Target, a C-type lectin domain-containing protein from Mytilus (possibly just one domain of it): MKPVFLTLFLVMTVDSVHSTCPFGWIRYDSSCYLFHRSPATWIDSSNYCRSRGAHLATVQSDSEKDFINGMIQNMPGQYWLDGVDDAAEGIWEWASTGEKISNNLWYPGEPNRSSPLEDCMDTSTYYNGLWNDEECNYDHYSICEKPH

Starting binder, a nanobody (VHH): EVQLVESGGGVVQPGGSLRLSCAASGFTISKYIMYWYRQAAGIERELIAYIDIDGNTNYVDSVKGRFTISRDNSENTMYLQMNSLRAEDTGLYYCARPFPSGSIPVIDEKYMLHWGQGTLVTVSS

The predicted pose of the binder on its target:
Amino acid sequence: MKPVFLTLFLVMTVDSVHSTCPFGWIRYDSSCYLFHRSPATWIDSSNYCRSRGAHLATVQSDSEKDFINGMIQNMPGQYWLDGVDDAAEGIWEWASTGEKISNNLWYPGEPNRSSPLEDCMDTSTYYNGLWNDEECNYDHYSICEKPH
Amino acid sequence: EVQLVESGGGVVQPGGSLRLSCAASGFTISKYIMYWYRQAAGIERELIAYIDIDGNTNYVDSVKGRFTISRDNSENTMYLQMNSLRAEDTGLYYCARPFPSGSIPVIDEKYMLHWGQGTLVTVSS
């Protein structure tokens, strides 16, 4: 006896407000995510996300980090994130907003690069979704994020 | 959060003048090379001028001698003085902040991560 009772649907959706992600994007919490497995430099990856109305992922909480880690464990590789080392201010910031990064999800020992070039934030299965710093001109996959 | 807000656009006759403003918040404008772009209807945005951290300015040939960039660090605002305006100057004018934020200018638009909303300039007879 399984009422296809979908009736349930209707009603219940009072708190379920019209929120869907575009085809190929995955919803988590209040955002839509695209795991873009076409390697590119950080700047080209950032612009790809922007062309889709999004930005590179800003991974700011343990729960978001765990979601991303769960996804990349099934799709291994290195993935660009939105963090950049801003040489003018001498700090790490989220590139999409220019906000200083205030929380700490760095992989232990990171950031560790000493480079005359700007560094960019990535992650991988090795880092378990935690942040790593890397040269911006390497080709990595990327994760795009936008509000749902 | 970084924001750029352009203002000062309007309708002006050929030969006229306008002064555009780019008000910056969330960062110190004088620490960045700052850029002006414009976009006429139906074409891609084009770089027209920039001012570096030392205050040195550079212009594309089509605006040299007519346009002047300046900034007021106390107001955290960049300006574009446009004189001797021509019909071909009609378009949306944007300011932009690049990444990377180094001392060497970049001219490829892909490096402009932060943009204002644009201010419309119409030069019509």

The site combined a helix (target W42, I43, D44, N47, R50), a largely nonpolar patch extending from W42 to V84, C120 and C136, and the acidic residues D86, E89, E93 and E118. The binder engaged it mainly through CDR3, with CDR1 near target D86 and E89 and its N-terminus against target T97 to E99. Numbering is sequential along each chain and follows no antibody scheme.

All structures and binding effects here were computed, and none was measured. Each step made substitutions in the best design so far, called the template.

## Step 1: P100Q

In the modelled complex, P100Q was a roughly affinity-neutral change. Binder P100, in CDR3, had only grazed target E118, whereas glutamine rested against V84 and hydrogen-bonded to the backbone of D85 and D119. Other contacts came and went, including the loss of binder F99's contact with target E118, so the changes may have cancelled out. The template kept proline.

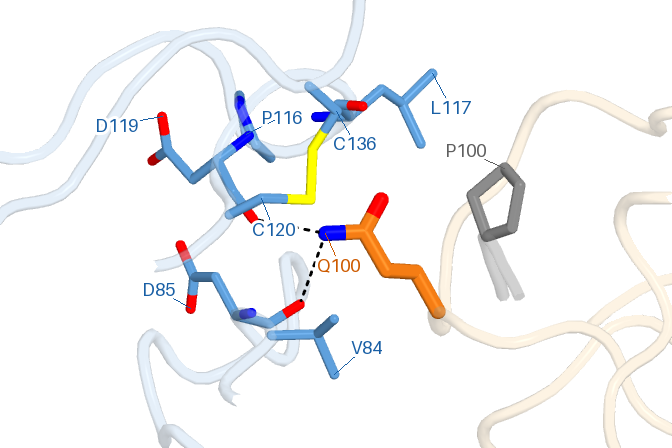
P100Q near target V84, D85 and D119, with the old side chain gray, the new one orange and target residues blue. Only one of the repeated predictions is pictured each time, with dashes for its possible hydrogen bonds; some don't hold up in repeat predictions, and the text doesn't count them.

## Step 2: K110P

One would expect the K110P variant to bind far more weakly than the template. This CDR3 lysine had lain against target I43, formed a salt bridge with D44 and hydrogen-bonded through its backbone to N47. The variant had no reliable pose, but proline removes the charge and restricts the backbone, and either could have mattered.

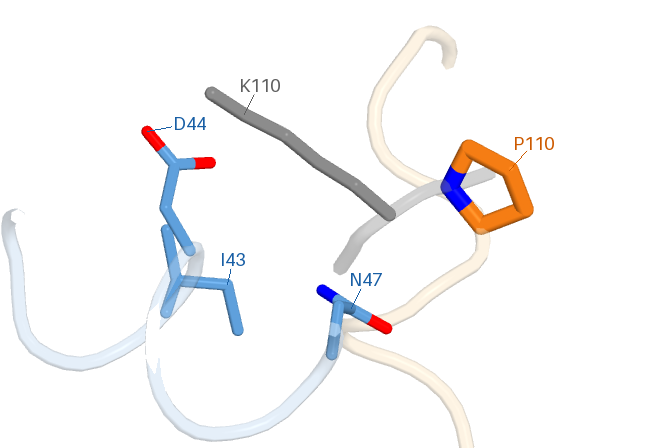
K110P overlaid on the template's pose, with target I43, D44 and N47.

## Step 3: R97N

Basically, R97N pushed predicted binding sharply downward. Binder R97, at the start of CDR3, had formed a salt bridge with target E93. The variant could not be placed with confidence; a short, neutral asparagine presumably could not replace that pairing.

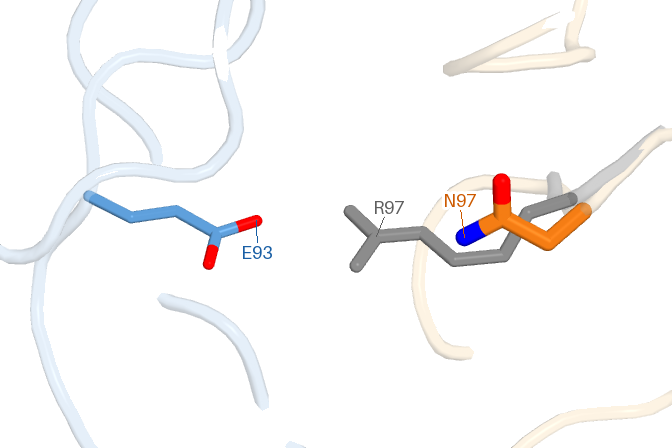
R97N overlaid on the template's pose, with target E93.

## Step 4: R97Y, F99E, S101R

Together, R97Y, F99E and S101R were computed to be strongly affinity-reducing. In the template's CDR3, R97 had paired with target E93, F99 had covered the patch around W42 and V84, and S101 had bonded to the A88 backbone. No dependable pose emerged. A carboxylate on a nonpolar patch looked costly, though its share could not be separated.

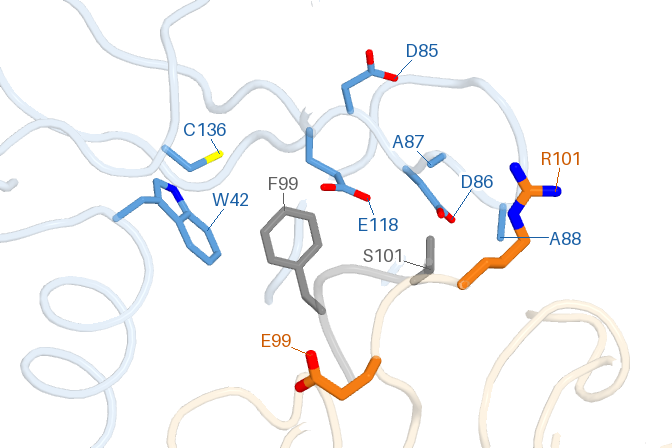
F99E and S101R on the template's pose, with target residues including W42, A88 and E118.

## Step 5: R97S

The R97S variant would be expected to bind much more weakly than the template. Its placement was uncertain, but a second small polar residue faring like asparagine suggested that pairing with target E93 needed arginine's charge and reach.

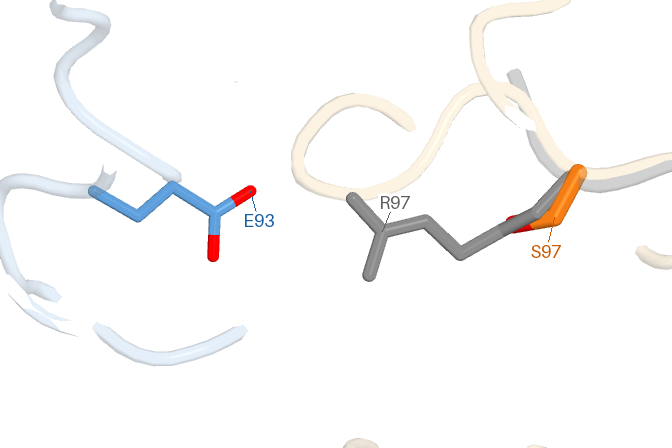
R97S superimposed on the template's pose beside target E93.

## Step 6: V106Y

V106Y moved predicted binding upward. The CDR3 valine had made no consistent contact, while tyrosine hydrogen-bonded to target E118. Its longer side chain and hydroxyl probably added a partner at little cost to the existing interface. Y106 was carried forward.

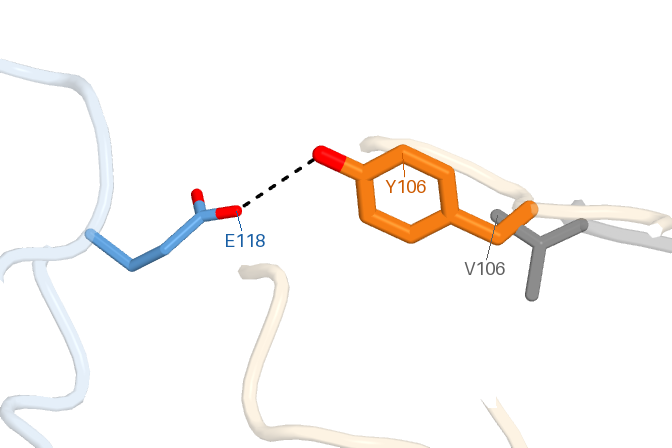
V106Y beside target E118.

## Step 7: G26Q, K110Y, L113E

In the model, combining G26Q, K110Y and L113E was a heavily affinity-reducing change. Binder G26, in CDR1, had no stable contact, but in CDR3, K110 had engaged target D44 and N47, and L113 had touched W42 and bonded through its backbone to R50. Without a trustworthy pose, losing a salt bridge and a nonpolar contact was only a plausible explanation.

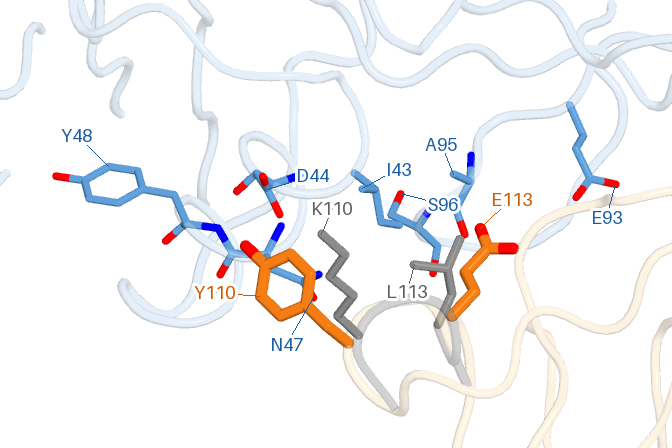
K110Y and L113E on the template's pose, with target residues including I43, D44 and N47.

## Step 8: P100F

One would expect P100F to leave binding far weaker than the template's. Binder P100 had by now settled against target V84 and D86, and the variant gave no convincing pose. The loop in this template may have been unable to accommodate the large ring.

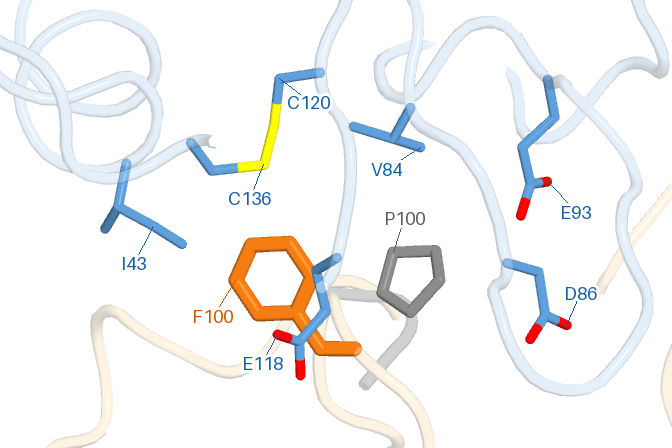
P100F among target residues including V84, D86 and E118.

## Step 9: K31R, P100F, L113G

As a set, K31R, P100F and L113G pushed computed binding upward. In CDR1, K31 had hardly reached target E89, while R31 formed salt bridges with D86 and E89. Binder F100 covered target W42, I43, V84, E118, C120 and C136, and its neighbour F99 left V84 and C120 and picked up R50 and A95. Binder G113 lost leucine's contact with target W42 but kept the backbone bond to R50.

Given step 8, the effect of P100F evidently depended on context. Removing the leucine may have let F99 shift and make room, but neither companion substitution was tested alone. All three entered the template.

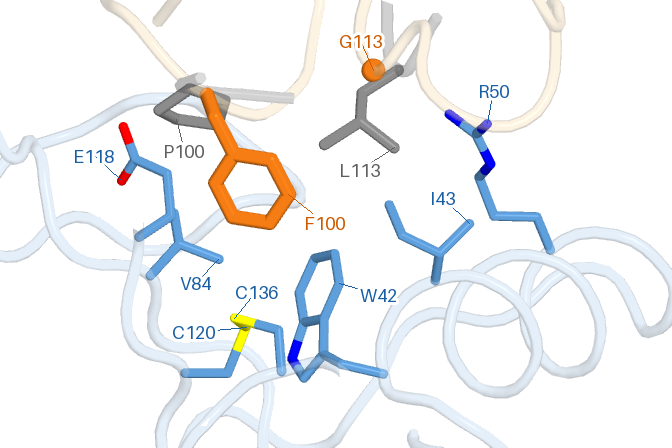
P100F and L113G with target W42, I43, R50, V84, E118, C120 and C136.

## Step 10: F100D

F100D was predicted to be a strongly affinity-reducing change. The binder's ring had spanned the patch from target W42 to C136, and no reliable pose remained without it. Aspartate probably covered too little and brought a negative charge near target E118.

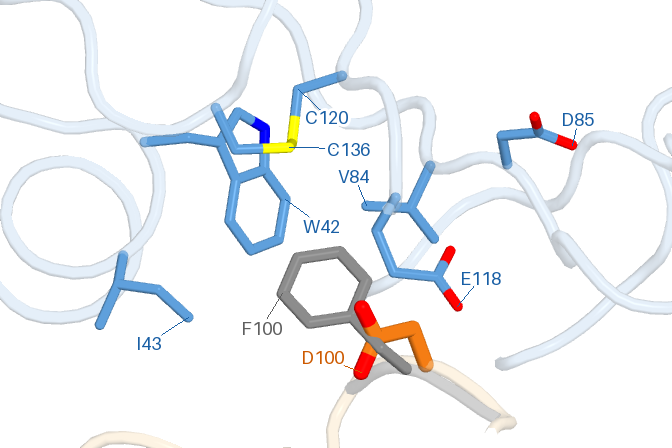
F100D on the template's pose, with target residues including W42, E118 and C136.

## Step 11: G26N

The G26N variant would be expected to bind about as tightly as the template. Binder G26 had only brushed target G98, and asparagine found no lasting partner, as might be expected at the interface's edge. Binder E1 gained a contact with target T97 to no clear benefit, and glycine stayed.

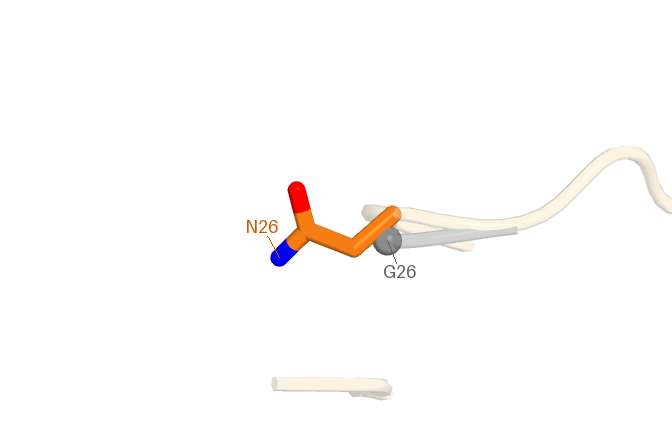
G26N, with no target residue close enough to be drawn.

## Step 12: Y111I

Y111I drove predicted binding steeply downward. The CDR3 tyrosine had leaned on target I43, and the variant could not be positioned reliably. That contact alone hardly explained so large a loss; the ring may also have supported the loop's shape.

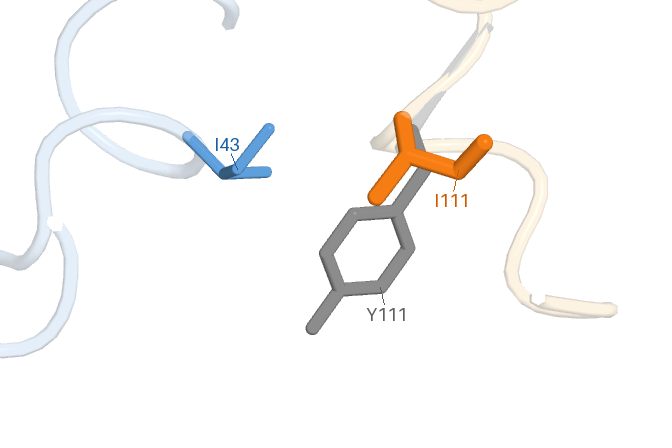
Y111I overlaid on the template's pose, with target I43.

## Step 13: Y32R

For the modelled complex, Y32R was an affinity-enhancing change. The CDR1 tyrosine had only skimmed target D86 and E93, whereas arginine formed salt bridges with both, apparently a better match for this acidic spot. Binder R31 gave up its own bridge to target D86, F100 lost contact with V84, and H114 traded a T97 contact for a hydrogen bond to the S96 backbone. R32 joined the template.

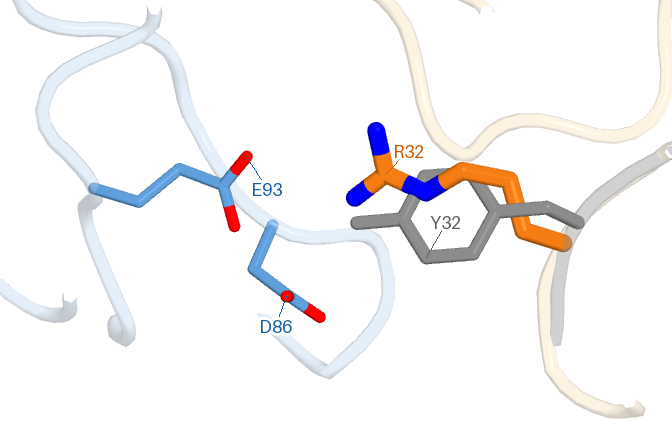
Y32R with target D86 and E93.

## Step 14: F99R

One would expect the F99R variant to bind far more weakly than the template. Binder F99 had nestled against target W42, I43, R50 and A95. No credible pose was found, but arginine would plausibly spoil that packing and put a like charge beside target R50.

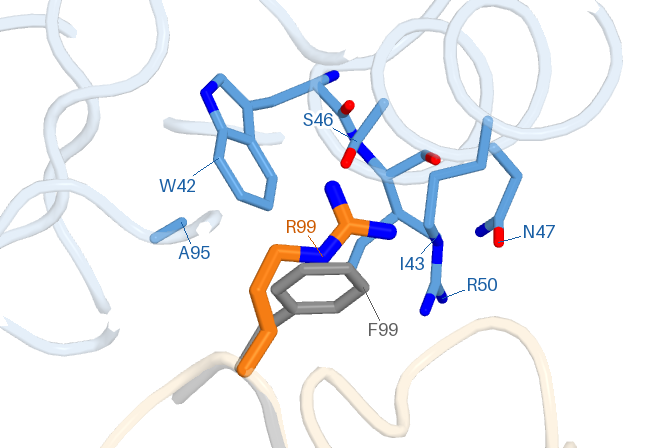
F99R on the template's pose, with target residues including W42, I43, R50 and A95.

## Step 15: K110Y

Basically, K110Y sent modelled binding a long way down. Tyrosine kept the contact with target I43 and the backbone bond to N47, and added packing against D44 and N47. However, the salt bridge to D44 became an ordinary hydrogen bond, suggesting that charge was worth more here than extra contact.

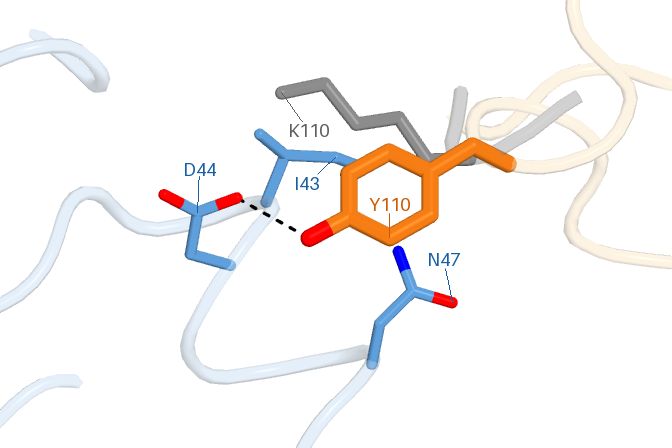
K110Y with target I43, D44 and N47.

## Step 16: R32L, F99Y, G113D

R32L, F99Y and G113D together were severely affinity-reducing in the prediction. Binder R32 had bridged target D86 and E93, F99 had lain against the helix, and G113 had bonded to R50. Leucine cannot form those salt bridges, but with three substitutions and an uncertain pose, no single cause could be assigned.

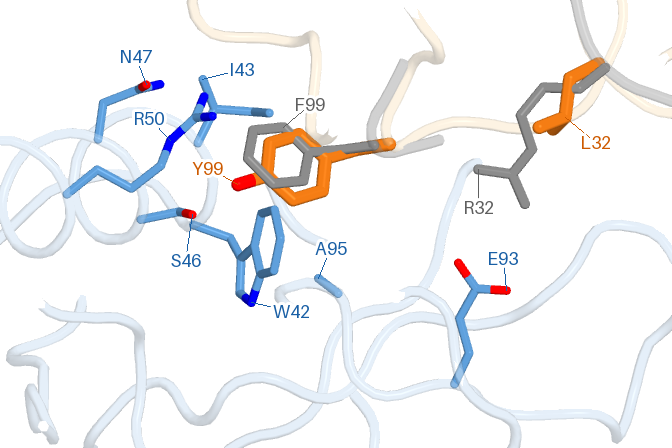
F99Y and R32L on the template's pose, with target residues including W42, R50 and E93.

## Step 17: F100V

Compared with the template, F100V would be expected to bind much more weakly. Valine touched target V84 and E118 but lost the ring's contacts with W42, I43, C120 and C136. A new hydrogen bond from binder S101 to the target D85 backbone did not compensate. The patch seemed to need size as well as hydrophobicity.

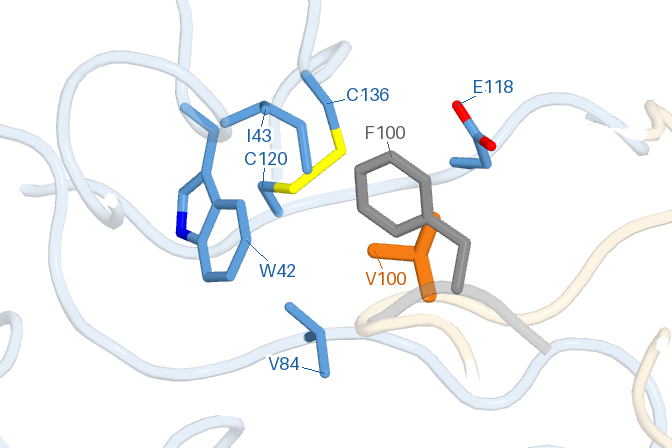
F100V with target W42, I43, V84, E118, C120 and C136.

## Step 18: R31S, R32F, Y106R

Jointly, R31S, R32F and Y106R pushed predicted binding downward. Binder R31 had only grazed target A88, but R32 had paired with D86 and E93, and Y106 with E118. None of the replacements held a steady contact, so the lost polar interactions were the likely cause, in unknown proportions.

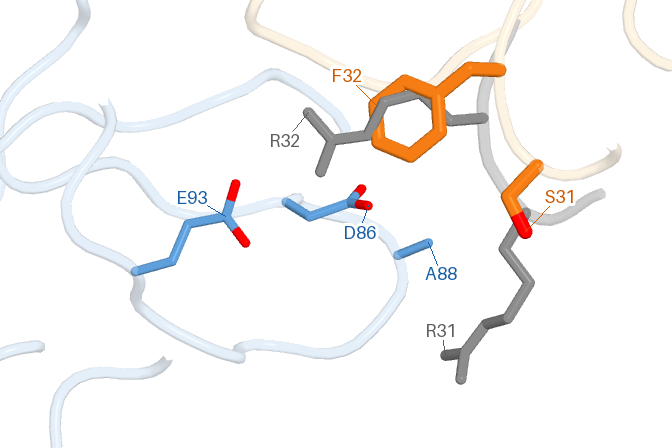
R32F and R31S with target D86, A88 and E93.

## The resulting design

The best design came from step 13 and carried K31R, Y32R, P100F, V106Y and L113G: EVQLVESGGGVVQPGGSLRLSCAASGFTISRRIMYWYRQAAGIERELIAYIDIDGNTNYVDSVKGRFTISRDNSENTMYLQMNSLRAEDTGLYYCARPFFSGSIPYIDEKYMGHWGQGTLVTVSS

It was predicted to bind far better than the start, with a confidently modelled interface.

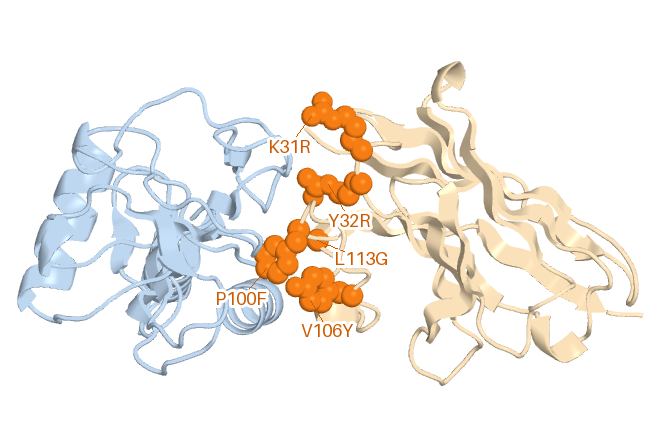
The whole final complex, with the target pale blue, the binder pale orange and side chains that differ from the start as orange spheres.

The predictions favored an aromatic core flanked by matched charges. Binder F99 and F100 covered the surface around target W42 and I43, although F100 was favorable only when it arrived with R31 and G113. Long, positive side chains suited binder positions 32 (target D86 and E93), 97 (E93) and 110 (D44). Tyrosine suited position 106, reaching target E118, and position 111, against I43.

The predictions argued against charged residues at binder 99 or 100, smaller side chains in place of F100 or Y111, and trading the salt bridges at 32, 97 or 110 for neutral residues, even ones that touched more of the target.